# Designing a minibinder for a CopC domain-containing protein

A methionine on a β-strand, with three arginines in its neighbourhood, marks the binding site on this CopC domain-containing protein from Acetobacteraceae. A 78-residue minibinder meets the site with its second and third helices. All structures and binding outcomes here come from computed predictions of the interface, not from measurement.

Target sequence: MSSRYAFIRRGVFAAAFAALLAPGAASAHAMLHSSDPTDGATLSASPRALNLMFTEDCRVTALRLLDEGGREHQLRREGGRAASSRATATVATPLPPGAYRLEWRAMGDDGHVMSGAVRFAVNASR

Starting binder: MTKEELQALYDEFFARYGGDSSRFRKPFVRYAIRRIEEGEGGEERGDELYDHIFDLLANNEETIEARAEALRAARAAQ

Predicted structure:
């Protein structure tokens, strides 16, 4: 088991499974369309910002960046809190190598709530 | 606006709409957001309150449906 990929696989597998089981079959809900970093990505360096793109306008009510040990890393939200199809946060301090989970919570105009996670890893320099 | 006021508003809307979650969520969210935005001068002021709305809806999802069913059953039994 290679040291740099092993923890990525464990974290991604668990989070991806939970996201796949979310009961969000309602077609009118805002859903996470894409993210930067992409879910499951391995990065060569700490990202400067995290971006979520949704299928419809929603209000992102929480963004939490957690590492494999459960430690929360500070984020600074960019832009307004009004409903938008996009949410951006700046990573306050460069992330050390490791596996990360960006947990997000959002609320649509229709009163339905959604949550999920984007997982990525930061590689040690090669 | 406070988290206690949000809870009271939640309970008022739940009762007003007979516990029908499809009719309850949208008017509650719209009104609560309006109250937060009218009572605040900036986006940072509302962060905690917006996430508390999320908590009310998410943490009470199963309870909302159960309470709605009980209310409908009680009304039918009158």
């Amino acid at each position: 088991m290679s040291s740099r990929y092993a923890f990525i696989r464990r974290g991604v597998f668990a989070a991806a499974f939970a996201a796949l089981l979310a009961p969000g079959a309602a077609s009118a809900h805002a859903m996470l369309h894409s993210s930067d970093p992409t879910d499951g990505a391995t990065l060569s360096a700490s990202p400067r910002a995290l971006n979520l793109m949704f299928t419809e306008d929603c209000r992102v009510t929480a963004l939490r960046l957690l590492d494999e040990g459960g430690r929360e890393h500070q984020l600074r939200r960019e832009g307004g809190r009004a409903a938008s199809s996009r949410a951006t946060a700046t990573v306050a301090t460069p992330l050390p190598p490791g596996a990360y989970r960006l947990e997000w919570r959002a609320m649509g105009d229709d009163g339905h709530v959604m949550s999920g996670a984007v997982r990525f890893a930061v590689n040690a320099s090669r | 606006m406070t988290k206690e006021e949000l809870q009271a508003l939640y309970d008022e809307f739940f009762a007003r709409y007979g516990g029908d979650s499809s009719r309850f969520r949208k008017p509650f969210v719209r009104y609560a957001i309006r109250r937060i935005e009218e009572g605040e001068g900036g986006e940072e002021r509302g962060d905690e309150l917006y996430d508390h709305i999320f908590d009310l809806l998410a943490n009470n999802e199963e309870t909302i449906e159960a309470r709605a069913e009980a209310l409908r059953a009680a009304r039918a039994a009158q």

Each design mutates the working design, the best so far, and is compared with it. Residues belong to the binder unless identified as the target's.

## 1. K3L/G46R/Y50F

Tyr50 in helix 3 rests against target Thr61 and Arg81, while Lys3 and Gly46 make no lasting contact. What follows when all three change?

Prediction: Predicted affinity is about the same, and the starting design stays. Phe50 keeps both contacts and adds target Arg59, suggesting the hydroxyl is dispensable. Arg46 meets target Arg81, where like charges may offset the added packing.

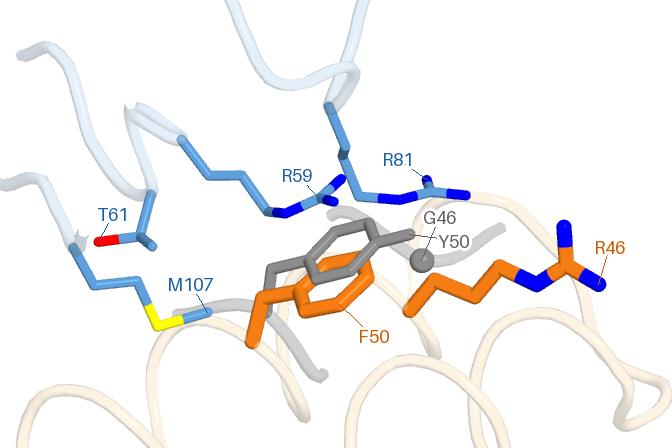
Y50F and G46R, with old side chains in gray, new ones in orange, and target Arg59, Thr61, Arg81 and Met107 in blue. Dashes in these pictures mark polar contacts in a single prediction; the text goes by what most predictions agree on, which may be fewer bonds.

## 2. E37D/F54L

Glu37 in helix 2 forms a salt bridge with target Arg59. Phe54 in helix 3 lies across target Arg105, Ala106, Val113 and Met114. How do smaller side chains fare?

Prediction: Predicted affinity decreases sharply, and the design is dropped. No reliable bound arrangement emerges. Either aspartate's shorter reach or the loss of the ring could be responsible.

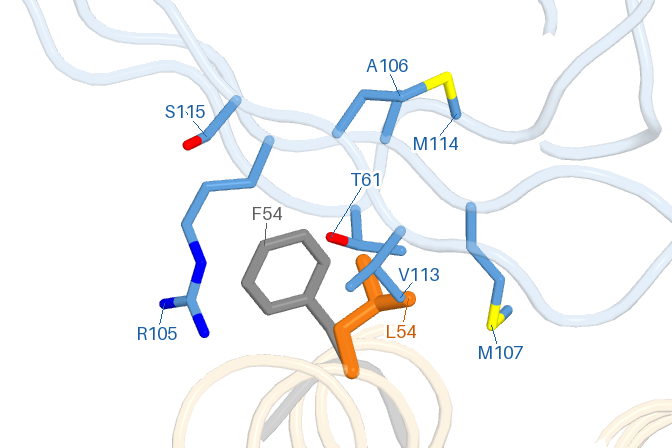
F54L, overlaid on the earlier pose, with target Thr61, Arg105, Ala106 and Val113.

## 3. K26R/F54L

Lys26 in helix 2 touches target Asp110, and Phe54 covers the target's strands. What if Leu54 is paired with Arg26?

Prediction: The calculation strongly disfavors the pair and cannot place the binder with confidence. Because K26R preserves the charge, suspicion falls on F54L, common to both rejected designs.

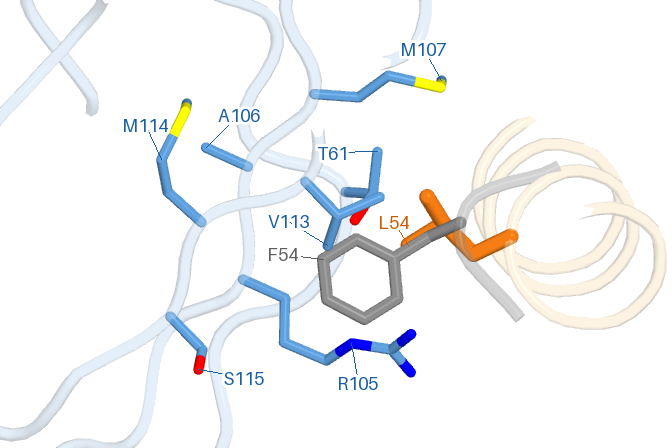
F54L beside target Arg105, Ala106, Val113 and Met114.

## 4. F54Q/N59D

What happens when polar glutamine replaces Phe54 on the target's strands, and Asn59, outside the interface, becomes aspartate?

Prediction: This design comes out far behind in the prediction and is discarded. Its placement is uncertain, but glutamine is probably a poor partner for the nonpolar surface around target Val113.

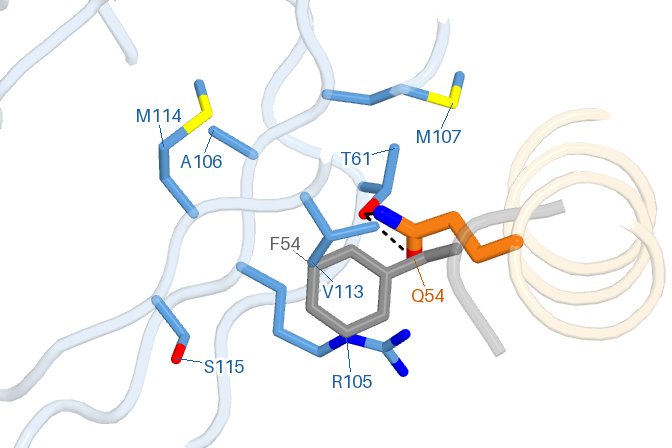
F54Q beside target Arg105, Ala106, Val113 and Met114.

## 5. Y10F/G46Q

Neither Tyr10 in helix 1 nor Gly46 in helix 3 consistently touches the target. What does mutating them do?

Prediction: Predicted affinity increases, making this the working design. Neither new residue holds a contact, but the binder shifts and Tyr50 reaches target Arg59. Replacing flexible glycine may steady helix 3, although the two mutations' effects cannot be separated.

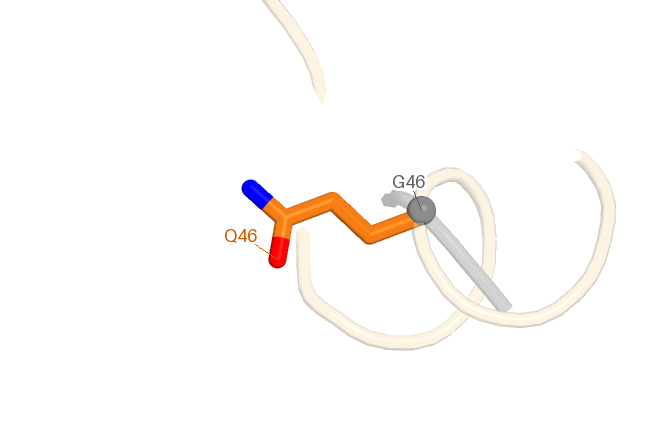
G46Q, with the old binder overlaid on the new pose and no target residue near enough to draw.

## 6. R16M/D51Y/A58L

In helix 3, Asp51 hydrogen-bonds to target Thr61 and pairs with target Arg105, while Ala58 grazes target Val113. Arg16 has no regular partner. How do more hydrophobic residues fare?

Prediction: The design is heavily disfavored by the calculation and set aside. There is no dependable complex to inspect. Tyr51 gives up the charge needed for the salt bridge, and either it or Leu58 may crowd the interface.

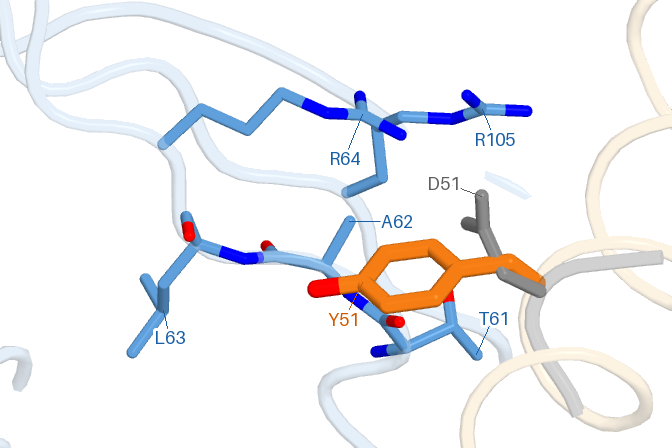
D51Y, overlaid on the earlier pose, with target Thr61, Ala62 and Arg105.

## 7. S22D/I33V/A58S

Ile33 in helix 2 sits against target Arg59 and Met107, Ala58 brushes target Val113, and Ser22 lacks a stable contact. What comes of these substitutions?

Prediction: The trio comes out ahead in the prediction and is carried forward. Val33 retains only target Arg59, Ser58 still brushes target Val113, and Asp22 has no steady partner. These contacts do not explain the gain.

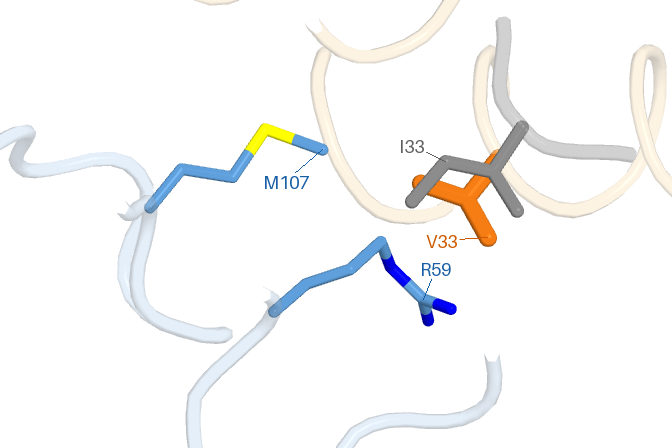
I33V beside target Arg59 and Met107.

## 8. R25F/E43S/F54Y

Arg25 in helix 2 lies along target Gly111 and His112, Glu43 in helix 3 pairs with target Arg81, and Phe54 covers the strands. What if all three change?

Prediction: Predicted affinity decreases, so design 7 stays. Tyr54 adds a hydrogen bond to the backbone of target Met114, but Phe25 loses target His112 and Ser43 cannot form the salt bridge. The losses plausibly outweigh the new bond.

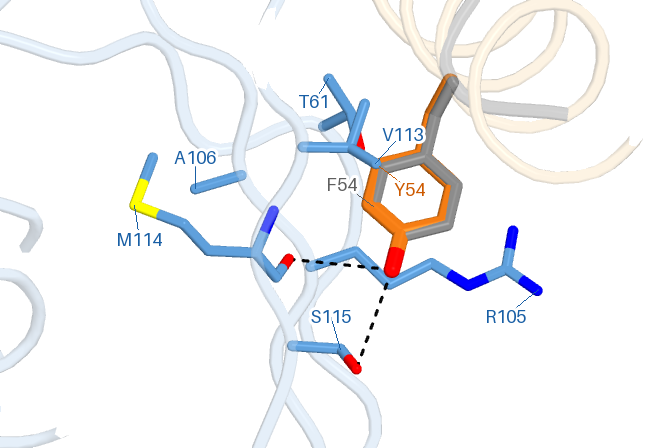
F54Y beside target Thr61, Arg105, Val113 and Met114.

## 9. F54Y/N60D

How does tyrosine fare in Phe54's place on the strands when the only other mutation is at Asn60, away from the interface?

Prediction: The calculation finds little difference, and neither mutation is kept. Tyr54 contacts target Thr61, Arg105, Ala106 and Val113. Its ring appears to do phenylalanine's job, with no evident benefit from the hydroxyl.

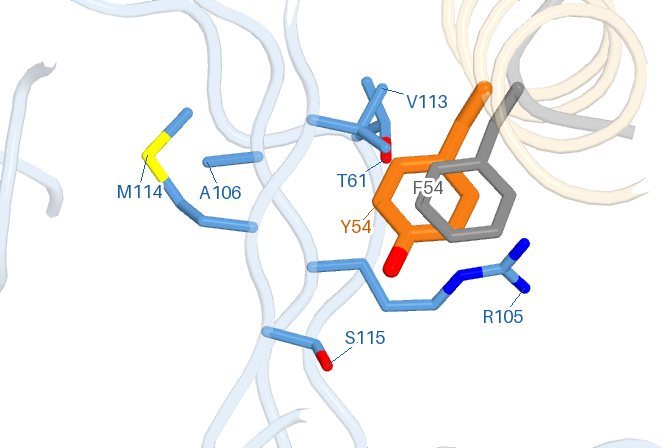
F54Y, with the old binder overlaid on the new pose, near target Thr61, Arg105, Ala106 and Val113.

## 10. R25S/E43N/Q46Y

Arg25 contacts target Gly111 and His112. Glu43 forms a salt bridge with target Arg81, which Gln46 only skims. What is the effect of replacing them?

Prediction: This design comes out behind in the prediction and is not kept. Ser25 misses target His112. Tyr46 leans on target Arg81, but Asn43 hardly reaches that arginine and Asp47 stops packing against it. The added ring apparently cannot make up for these losses.

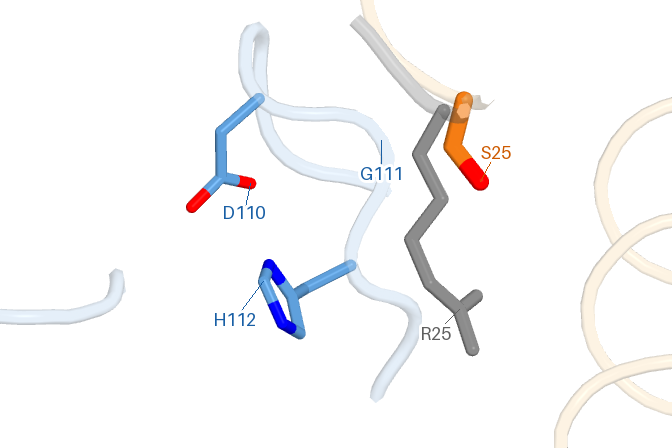
R25S beside target Asp110, Gly111 and His112.

## 11. P27K/D51E/E61S

Asp51 engages target Thr61 and Arg105, whereas Pro27 in helix 2 and Glu61 in helix 3 hold no contacts. What happens when the acid at 51 lengthens and the other two change?

Prediction: The calculation favors this combination, which becomes the working design. Glu51 preserves the hydrogen bond and salt bridge and also reaches target Ala62. That reach may help, as may removing proline from a helix, but no mutation is tested alone.

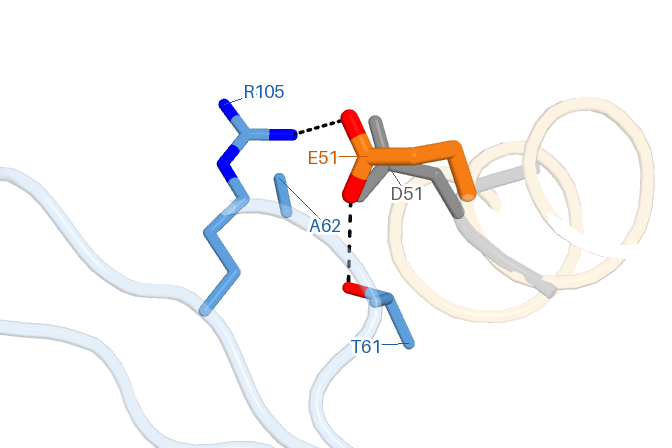
D51E beside target Thr61, Ala62 and Arg105.

## 12. D22R/R25H

In the working design, Asp22 now hydrogen-bonds to target His112, and Arg25 lies against target Gly111 and His112. How do arginine and histidine serve here?

Prediction: Predicted affinity decreases steeply, and both mutations are rejected. Arg22 merely grazes target Asp110, while His25 keeps only target Gly111. Losing both contacts with target His112 is the likely cost.

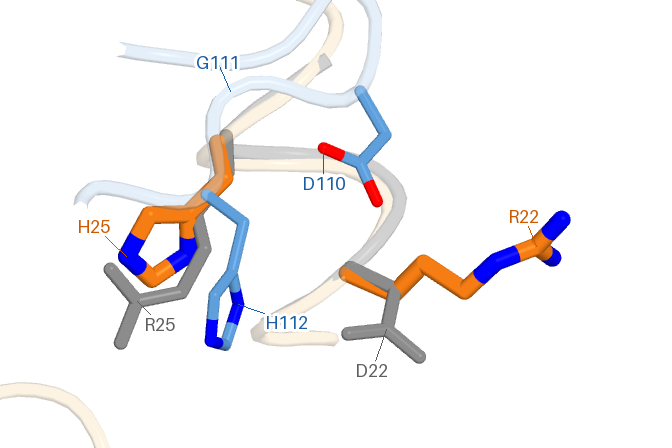
R25H and D22R beside target Asp110, Gly111 and His112.

## 13. K26P/I53M

Lys26 touches target Asp110, and Ile53 in helix 3 presses on target Met107. What do proline and methionine bring?

Prediction: The pair is disfavored by the calculation and dropped. Both positions keep their partners, but Tyr50 loses target Met107 and Glu51 loses target Thr61, despite gains elsewhere. Proline may distort helix 2, or methionine may reseat helix 3.

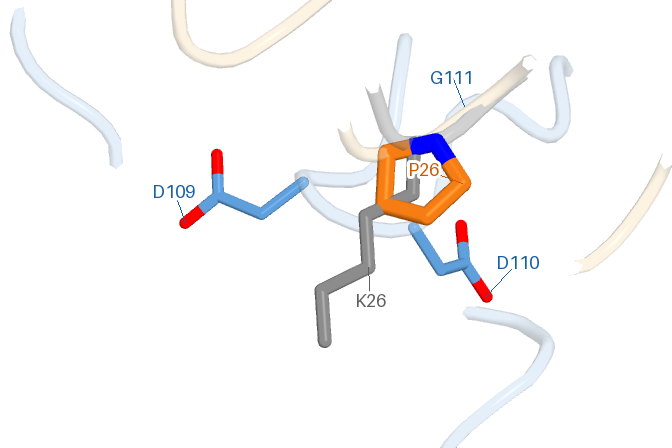
K26P beside target Asp109, Asp110 and Gly111.

## 14. H52F/N59D/A66R

His52, Asn59 and Ala66 sit in helix 3 without persistent target contacts. How does the design respond to changing them?

Prediction: Predicted affinity holds roughly level, so design 11 stays. None of the replacements gains a lasting contact, which probably accounts for the result.

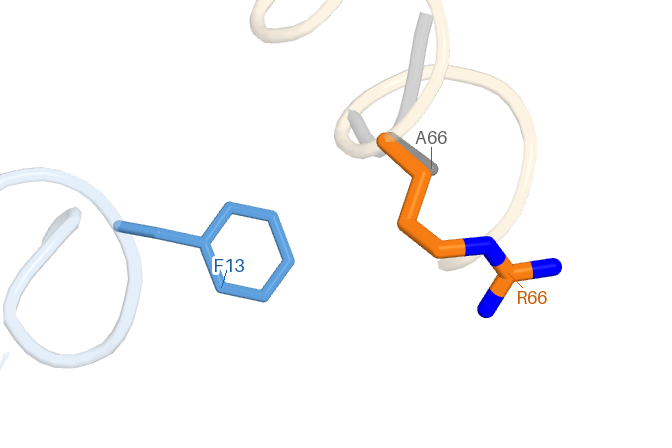
A66R, with the old binder overlaid on the new pose, near target Phe13.

## 15. V33P/F54A/D55H

Val33 touches target Arg59, Phe54 spans the strands, and neighbouring Asp55 forms a salt bridge with target Arg105. Where do these mutations leave the design?

Prediction: It falls far behind in the prediction and is discarded. Ala54 reaches only target Thr61 and Val113, His55 scarcely meets target Arg105, and Glu43 loses target Arg81. Lost packing and charge pairing probably both matter, and Pro33 may strain its helix despite keeping its contact.

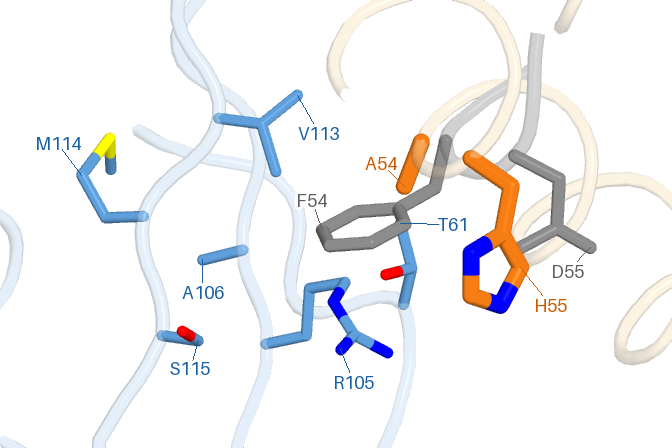
F54A and D55H beside target Thr61, Arg105 and Val113.

## 16. E43G/Y50H/F54L

Glu43 pairs with target Arg81, Tyr50 covers target Arg59, Thr61 and Met107, and Phe54 rests on the strands. What if all three shrink?

Prediction: There is a large decrease in predicted affinity, and nothing is kept. Gly43 trades the salt bridge for a backbone hydrogen bond, His50 retains only target Met107, and Leu54 gains target Thr61 but loses target Met114. The smaller residues seem to cover the sheet less well.

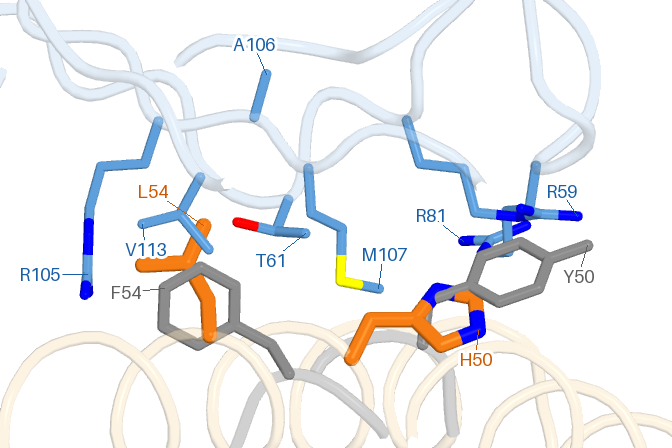
F54L and Y50H beside target Arg59, Thr61, Arg105, Met107 and Val113.

## 17. R25F/F54Y

Arg25 meets target Gly111 and His112, and Phe54 lies on the strands. How do these two mutations fare with Glu43 intact?

Prediction: The calculation disfavors them, leaving the working design unchanged. Tyr54 hydrogen-bonds to the backbone of target Met114, but Phe25 loses target His112 and Glu51 loses target Thr61. Since Tyr54 is tolerated in design 9, R25F is the likelier cause.

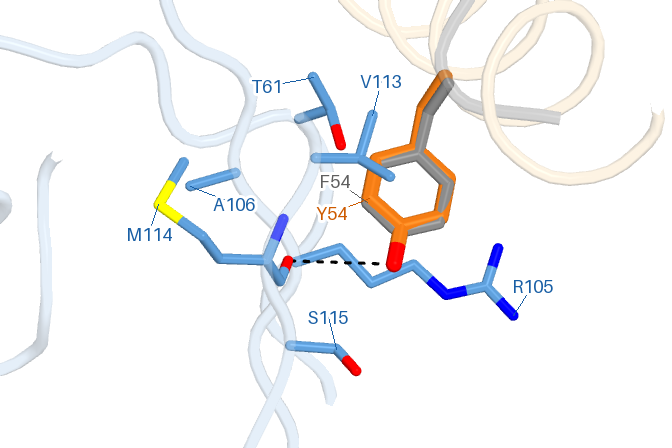
F54Y beside target Thr61, Arg105, Val113 and Met114.

## 18. Y50W/I53N

Tyr50 and Ile53 share target Met107, and Tyr50 also touches target Arg59 and Thr61. What results from a larger ring and a polar neighbour?

Prediction: The design comes out far behind in the prediction and is rejected. Trp50 exchanges target Met107 for target Arg81, which loses its packing with Glu43 and Asp47 and its salt bridge to Glu43. Asn53 still meets target Met107. The bulky ring may displace the acids, and an amide probably suits methionine poorly.

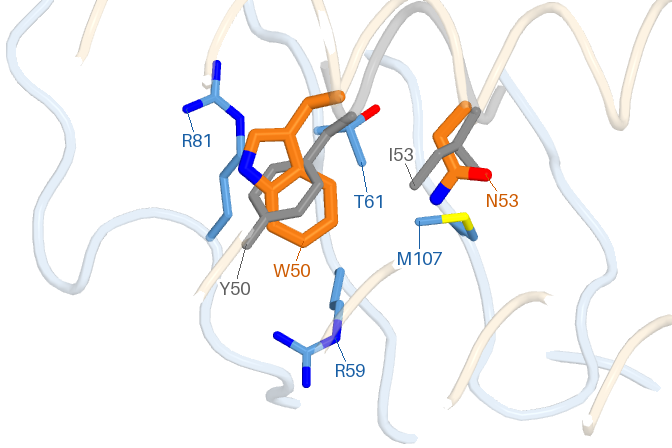
Y50W and I53N, with the old binder overlaid on the new pose, near target Arg59, Thr61, Arg81 and Met107.

## 19. V29S/G41L/E62A

Val29 in helix 2 rests on target Gly111, while Gly41 in a loop and Glu62 in helix 3 have no steady partners. What does replacing them do?

Prediction: The two designs are about even in the prediction, so the working design stays. Ser29 lightly touches target Met107 and Asp109 through Gly111, and Tyr50 loses target Met107. Valine's contact appears dispensable.

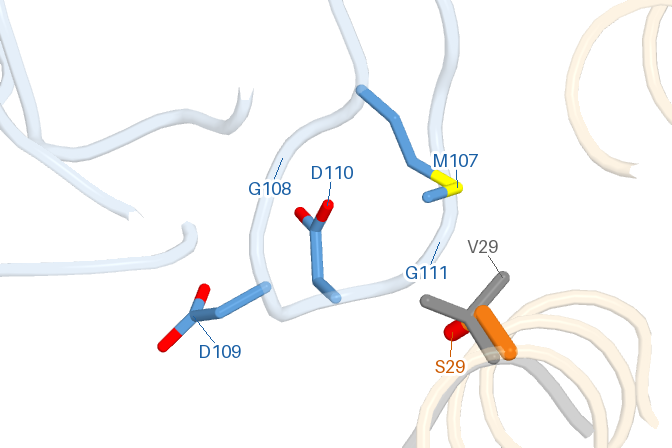
V29S beside target Met107, Gly108, Asp109, Asp110 and Gly111.

## The best design

Design 11 is the overall best, far ahead of the start in predicted affinity and with a confidently modelled interface. It combines Y10F/G46Q, S22D/I33V/A58S and P27K/D51E/E61S.

Final binder: MTKEELQALFDEFFARYGGDSDRFRKKFVRYAVRRIEEGEGGEERQDELYEHIFDLLSNNSETIEARAEALRAARAAQ

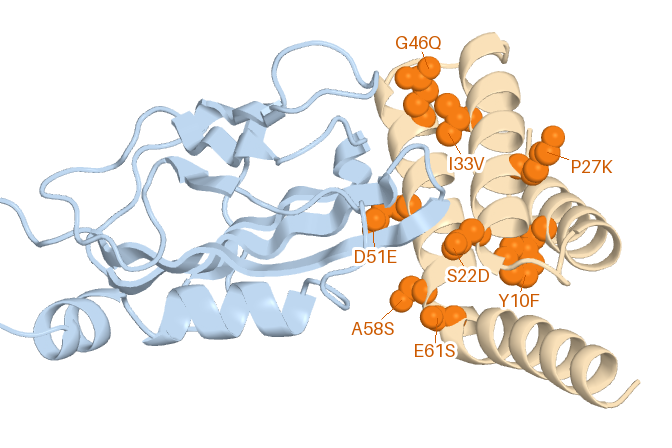
The final complex, with the target pale blue, the binder pale orange, and side chains that differ from the start as orange spheres.

## What this target wants from a binder

The predictions favor a nonpolar centre on helix 3: phenylalanine or tyrosine at 54 over target Arg105, Ala106 and Val113, a similar ring at 50, Ile53 on target Met107, and Leu57 on target Val113.

Around it, they favor acids facing the arginines: Glu37 for target Arg59, Glu43 and Asp47 for target Arg81, and Glu51 and Asp55 for target Arg105. On helix 2, Asp22 and Arg25 engage target His112.

The calculation disfavors designs that remove the ring at 54, replace Arg25, give up interface acids, put histidine or tryptophan at 50, make 53 polar, or add proline to helix 2. All these mutations come in combinations, so the most reliable lessons are those that recur: keep an aromatic ring at 54, arginine at 25, and acids opposite the target's arginines.